User: Which surface of Streptococcus tagatose-bisphosphate aldolase does this 64-residue minibinder cover?

Target: MAILKIYSRLLGSILKKTHEIVFVVNFRKLGYIPEFDESFKLIGKWYVTTTDEWVCHSDYDFNEFQKLFLRIVKIQDSEKTLVNFSTDYYPYGLVM

Starting binder: MSEERLERFIREKLRVYGDFEVEAEPGKITIRLRGREITMYPGDEDDAEFFEHAIERWYLKNFA

This is the structural model for those sequences.
Amino acid sequence: MAILKIYSRLLGSILKKTHEIVFVVNFRKLGYIPEFDESFKLIGKWYVTTTDEWVCHSDYDFNEFQKLFLRIVKIQDSEKTLVNFSTDYYPYGLVM
Amino acid sequence: MSEERLERFIREKLRVYGDFEVEAEPGKITIRLRGREITMYPGDEDDAEFFEHAIERWYLKNFA
């Protein structure tokens, strides 16, 4: 592996930490959970459970994230206001 | 990181919580514990902090 590639990966990881926001997408008001689309990977790193919440670590700001998510998600336009967006801070090492 | 390295990393991180089922695919990893499941869609090979945050948050919400 070229040394430049290693530094590029390291720098990218550092920049992600300084600019990433943890978004929480809540579907409680929607009343069902949409299907996860591969296109969601374009806006961040996701974790999905069987609950009514999805979580994304993203480089986008709040307004941009919401617009992109609503463009990708396959729900009716009239339902898009039922999707709740918030941010989360999760203290690293809290359980320790 | 490769699927094998990722699986080892996750098992090592979560060893204190019990025996996991880990299912790794390109761009997707699923962990099951005590009848509950989390699916993760990571970005690149340097996502250790993402996995730590996801697994800790999931564990606290489901088992704490």

Advisor: It covers an exposed strand and its surroundings. The binder's third strand pairs with target Trp46 and Val48 through backbone hydrogen bonds, while its second helix lies across target Tyr47. All structures and effects on binding here are computed, presumably sensible estimates rather than measurements.

User: Call the best design so far the template. What happens with p.Pro42Met and p.Phe50Val?

Advisor: The modelled interface deteriorates sharply, so the template stays. Binder Pro42 only grazes target Lys45, but Phe50 rests against target Lys45, Trp46, Tyr47 and His57. Valine may underfill that site, although this mutant cannot be placed reliably.

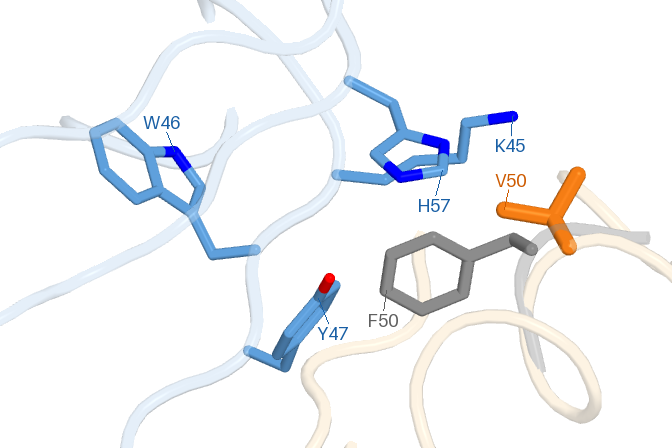
The p.Phe50Val change is overlaid on the template pose, old side chain gray and new orange, with target Lys45, Trp46, Tyr47 and His57 blue. These views use one predicted model apiece and draw its polar contacts as dashes; the text counts only contacts that most of the models share.

User: What about p.Val16Ala with p.Glu52Leu?

Advisor: This pair is predicted to destabilize the complex and is dropped. Neither position steadily touches the target before or after, so the effect seems indirect. The binder shifts, its Met40 and Arg57 losing their packing against target Tyr47, and its His53 against target His57.

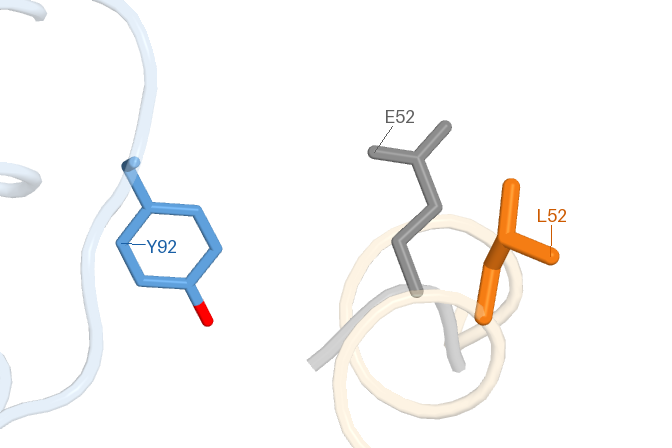
The p.Glu52Leu change appears with target Tyr92.

User: And p.Val16Pro, p.Glu45Asp and p.Arg57Phe?

Advisor: The modelled interface improves, making this the template. Binder position 57 gives up salt bridges to target Glu53 and Asp88 but keeps Tyr47 and adds Val55, nonpolar surfaces that plausibly suit a ring. In the binder's loop, position 45 switches its salt bridge from target Arg9 to Lys45, while position 16 stays off the interface. Binder Gly27 loses a hydrogen bond and Met40 some packing. No single change can take the credit.

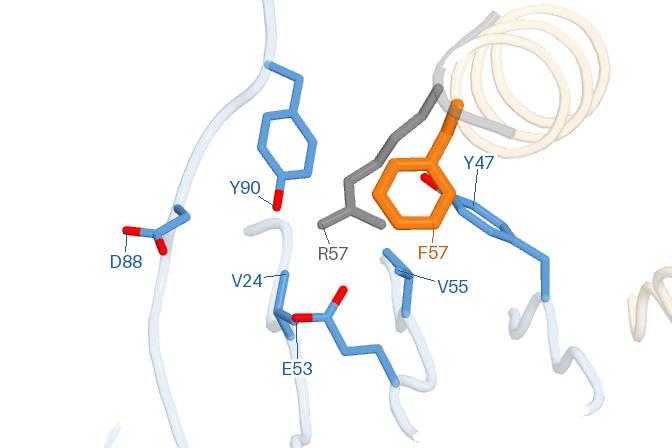
The p.Arg57Phe change appears with target Tyr47, Glu53, Val55 and Asp88.

User: How do p.Pro42Lys, p.Phe50Thr and p.Glu56Met fare?

Advisor: They are predicted to destabilize the complex severely and are discarded. No dependable pose emerges. Binder Pro42 and Glu56 only skim the target, so I suspect the swap of Phe50's ring for small, polar threonine.

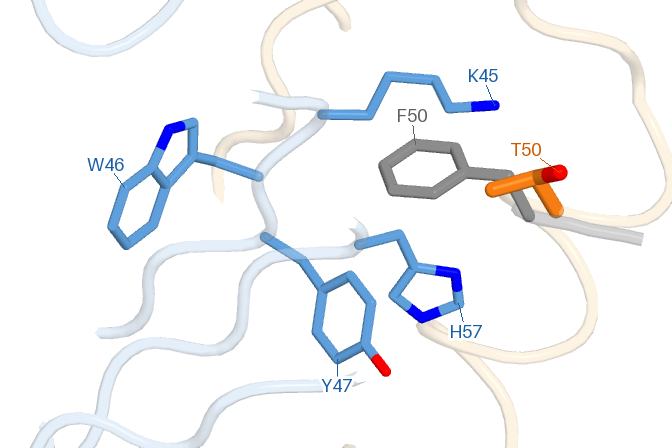
The p.Phe50Thr change is overlaid beside target Lys45, Trp46, Tyr47 and His57.

User: What do p.Glu37Arg, p.Met40Ile and p.Trp58Phe do?

Advisor: Together they improve the modelled interface and join the template. On the binder's third strand, Arg37 leans on target Thr50, which glutamate only brushed. Positions 40 and 58 remain marginal contacts. Binder Phe57 gains target Thr49, while binder Tyr41 loses Val48. Closer packing around the threonines may explain the gain.

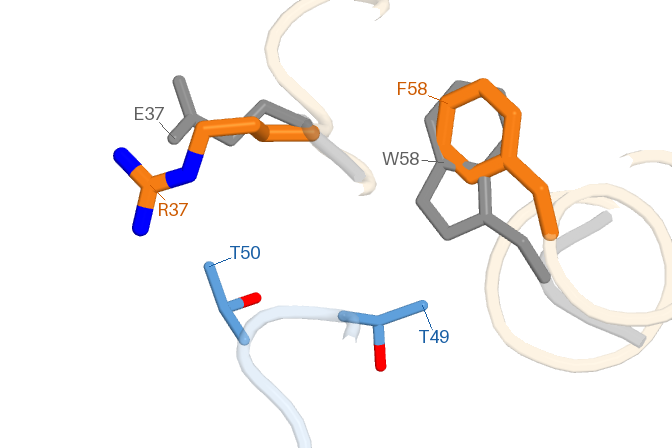
The p.Glu37Arg and p.Trp58Phe changes are overlaid in the mutant's pose, with target Thr49 and Thr50.

User: And p.Arg37Gly, p.Pro42Gly and p.Phe57Leu?

Advisor: The modelled interface deteriorates greatly, and the template stands. Binder Leu57 holds target Tyr47 but loses Thr49 and Val55, Gly37 only grazes the target strand, and Asp45 loses its salt bridge. Position 42 stays peripheral. Leucine probably covers too little, and glycines may loosen the backbone.

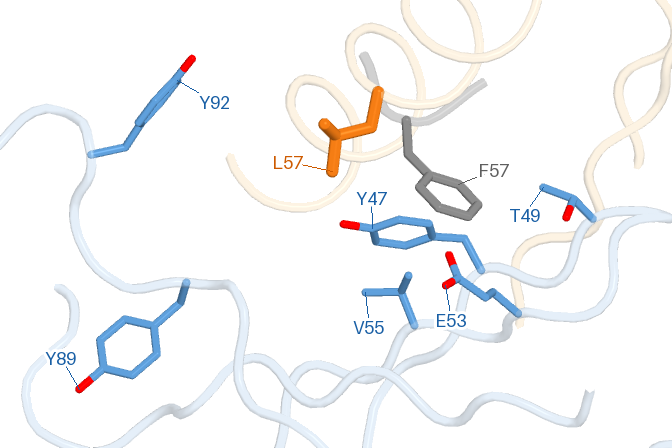
The p.Phe57Leu change appears with target Tyr47, Thr49, Glu53 and Val55.

User: What about p.Glu7Arg with p.Tyr59Lys?

Advisor: This mutant is predicted to stabilize the complex and becomes the template. The positions, one in each binder helix, make no lasting target contact in either form. Net charge becomes more positive, but the contacts do not explain the gain.

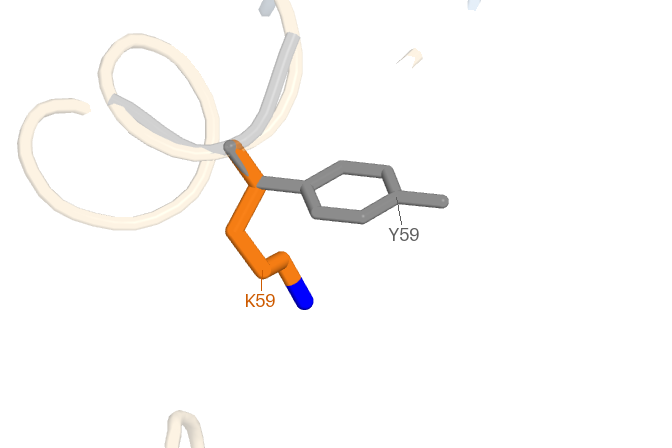
The p.Tyr59Lys change is overlaid in the mutant's pose, with no target residue nearby.

User: How about p.Ile40Asn and p.Glu56Trp?

Advisor: The modelled interface deteriorates badly, so neither is kept. Binder Ile40 lightly touches target Trp46 and Tyr47, and binder Glu56 brushes Met96, leaving little contact to lose. The mutant's placement is uncertain; perhaps polar asparagine unsettles the binder's own strand.

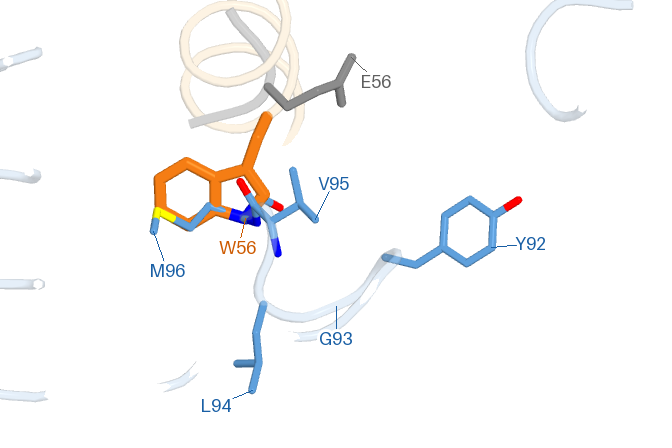
The p.Glu56Trp change is overlaid beside target Tyr92 through Met96.

User: What follows from p.Gly18Glu, p.Asp45Glu and p.Phe57Arg?

Advisor: They are predicted to destabilize the complex, leaving the template as it is. Binder Arg57 bridges to target Glu53 and retains Tyr47 and Val55, but loses Thr49. Binder Glu45 loses the bridge to target Lys45, and position 18 remains unengaged. The pose moves, and new hydrogen bonds to target Thr50 and Tyr47 apparently fail to compensate.

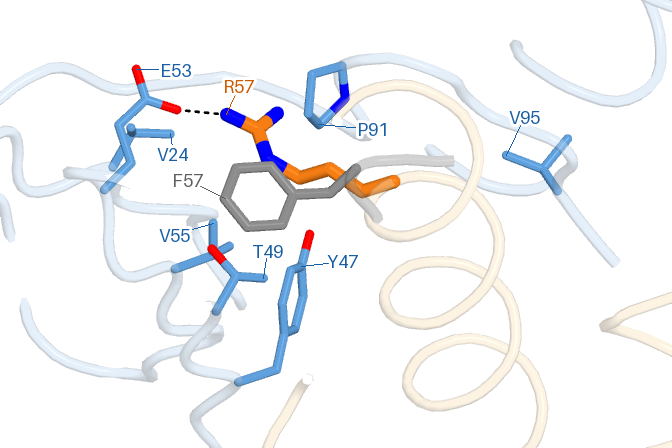
The p.Phe57Arg change appears with target Tyr47, Thr49, Glu53 and Val55.

User: And p.Ile38Arg with p.Glu52Asp?

Advisor: A steep deterioration of the modelled interface rules them out. In the template, binder Ile38 sits against target Tyr47 and Thr49, and binder Glu52 now pairs with target Arg9. Arginine may bury a charge and aspartate may fall short, but there is no trustworthy pose to check.

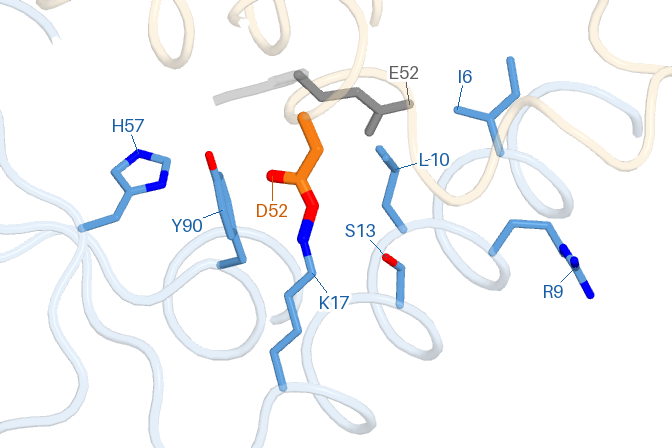
The p.Glu52Asp change appears with target Arg9, Lys17 and His57.

User: What of p.Phe50Ile, p.Ala54Gln and p.Glu56Lys?

Advisor: These are predicted to destabilize the complex strongly and are set aside. No clear binding arrangement remains. Binder Glu56 is peripheral, but Phe50 and Ala54 both meet target Tyr47. Isoleucine lacks the flat ring, and glutamine may crowd the helix away.

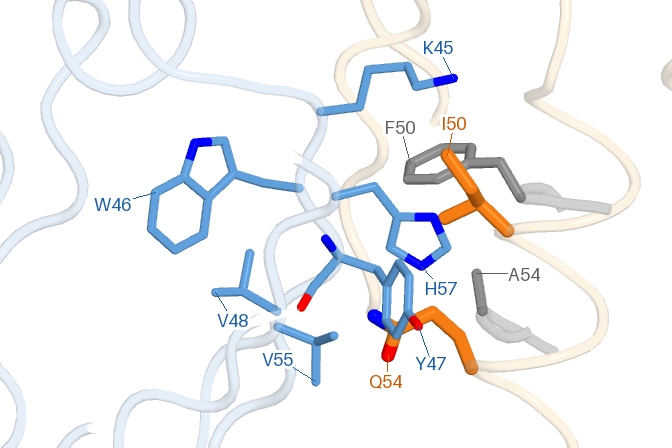
The p.Phe50Ile and p.Ala54Gln changes are overlaid beside target Trp46, Tyr47 and His57.

User: How do p.His53Leu, p.Ala54Trp and p.Lys61Asn fare?

Advisor: The modelled interface deteriorates drastically, and the template holds. Binder His53 normally contacts target Tyr47, His57 and Tyr89, and binder Lys61 pairs with target Glu53. Those contacts may be lost, and tryptophan may not fit alanine's space, though the mutant's pose is unresolved.

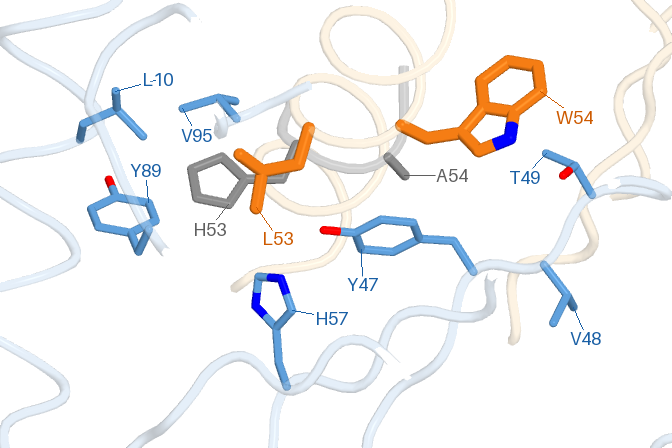
The p.His53Leu and p.Ala54Trp changes are overlaid beside target Tyr47, His57 and Tyr89.

User: And p.Ile40Arg, p.Asp45Glu and p.Phe50Trp?

Advisor: They are predicted to destabilize the complex greatly and are not adopted. Without a credible pose, the cause is open. In the binder, tryptophan may overfill Phe50's site, arginine may disturb the strand, and glutamate may misalign the bridge to target Lys45.

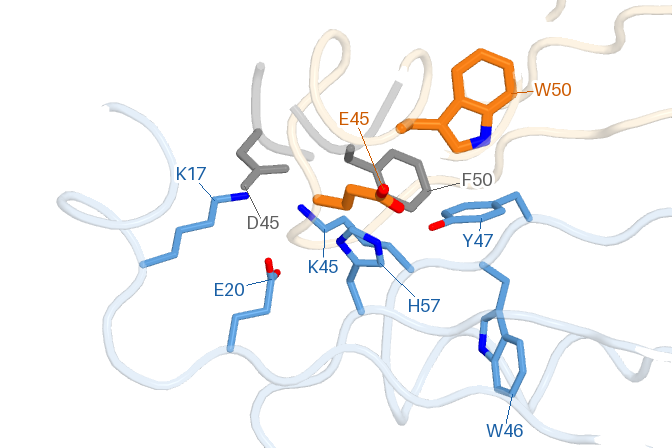
The p.Phe50Trp and p.Asp45Glu changes are overlaid beside target Lys17, Lys45, Tyr47 and His57.

User: What about p.Val22Leu with p.Ala48Met?

Advisor: The modelled interface improves, and both enter the template. These positions, in the binder's first strand and second helix, have no steady target partner before or after. Better internal packing is conceivable, but the contacts offer no explanation.

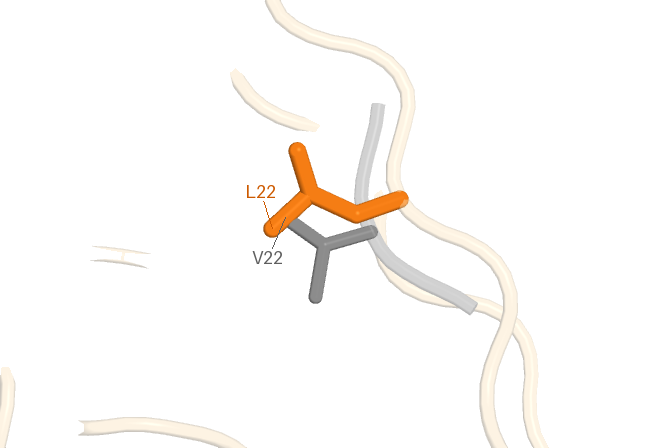
The p.Val22Leu change appears with no target residue nearby.

User: What do p.Arg37Tyr and p.Pro42Gln do?

Advisor: They are predicted to destabilize the complex and are dropped. Binder Arg37 now only grazes the target, whereas Tyr37 rests on target Thr50 and makes a backbone hydrogen bond with Thr49. Position 42 stays marginal. However, salt bridges from binder Asp45 to target Lys16 and binder Glu49 to target Lys17 disappear, possibly outweighing those gains.

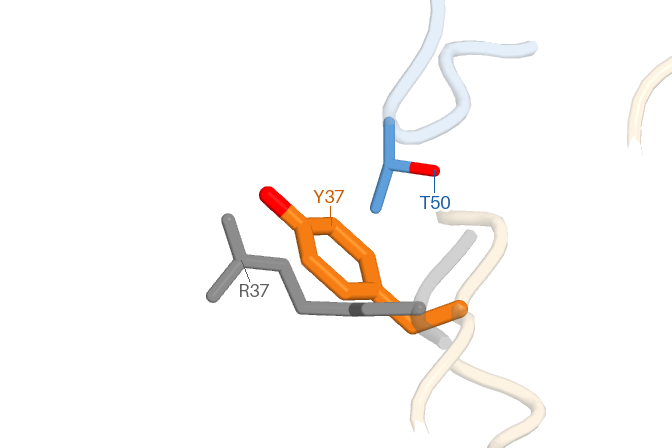
The p.Arg37Tyr change appears with target Thr50.

User: And p.Ile38Val with p.Asp45Tyr?

Advisor: The modelled interface deteriorates sharply, so the template stays. The binder shifts, and its Val38 loses isoleucine's hold on target Tyr47 and Thr49. Binder Tyr45 merely brushes target Leu42, where aspartate bridged Lys16 and Lys45. Either loss could matter.

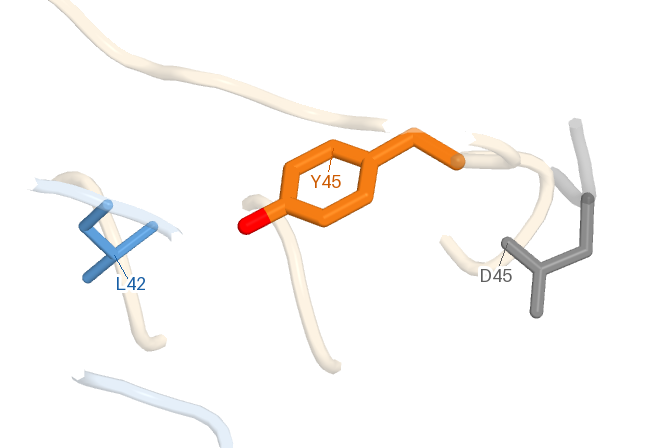
The p.Asp45Tyr change is overlaid in the mutant's pose, with target Leu42.

User: Which design is best overall, and what does this target want?

Advisor: The best is the current template: MSEERLRRFIREKLRPYGDFELEAEPGKITIRLRGRRITIYPGDDDDMEFFEHAIEFFKLKNFA

It carries p.Glu7Arg, p.Val16Pro, p.Val22Leu, p.Glu37Arg, p.Met40Ile, p.Glu45Asp, p.Ala48Met, p.Arg57Phe, p.Trp58Phe and p.Tyr59Lys. Its interface is modelled with confidence and improves greatly on the start.

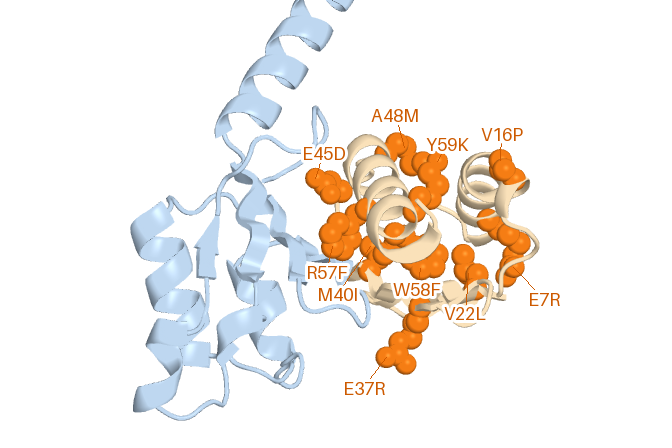
The whole complex shows the target pale blue, the binder pale orange and the changed side chains as orange spheres.

The predictions favor a binder strand whose Thr39 and Tyr41 pair with the backbone of target Val48 and Trp46. Around target Tyr47, they favor the binder's hydrophobic Ile38, aromatic Phe50 and Phe57, His53 and small Ala54. At the rim they favor complementary charges: binder Asp45, Asp47 and Glu49 facing target lysines, and binder Lys61 facing target Glu53.

Because changes come in groups, the warnings are inferences. The predictions argue against resizing binder Phe50, enlarging Ala54, shortening or charging Ile38, making position 40 polar, or giving up Phe57's ring or Asp45's short acidic side chain.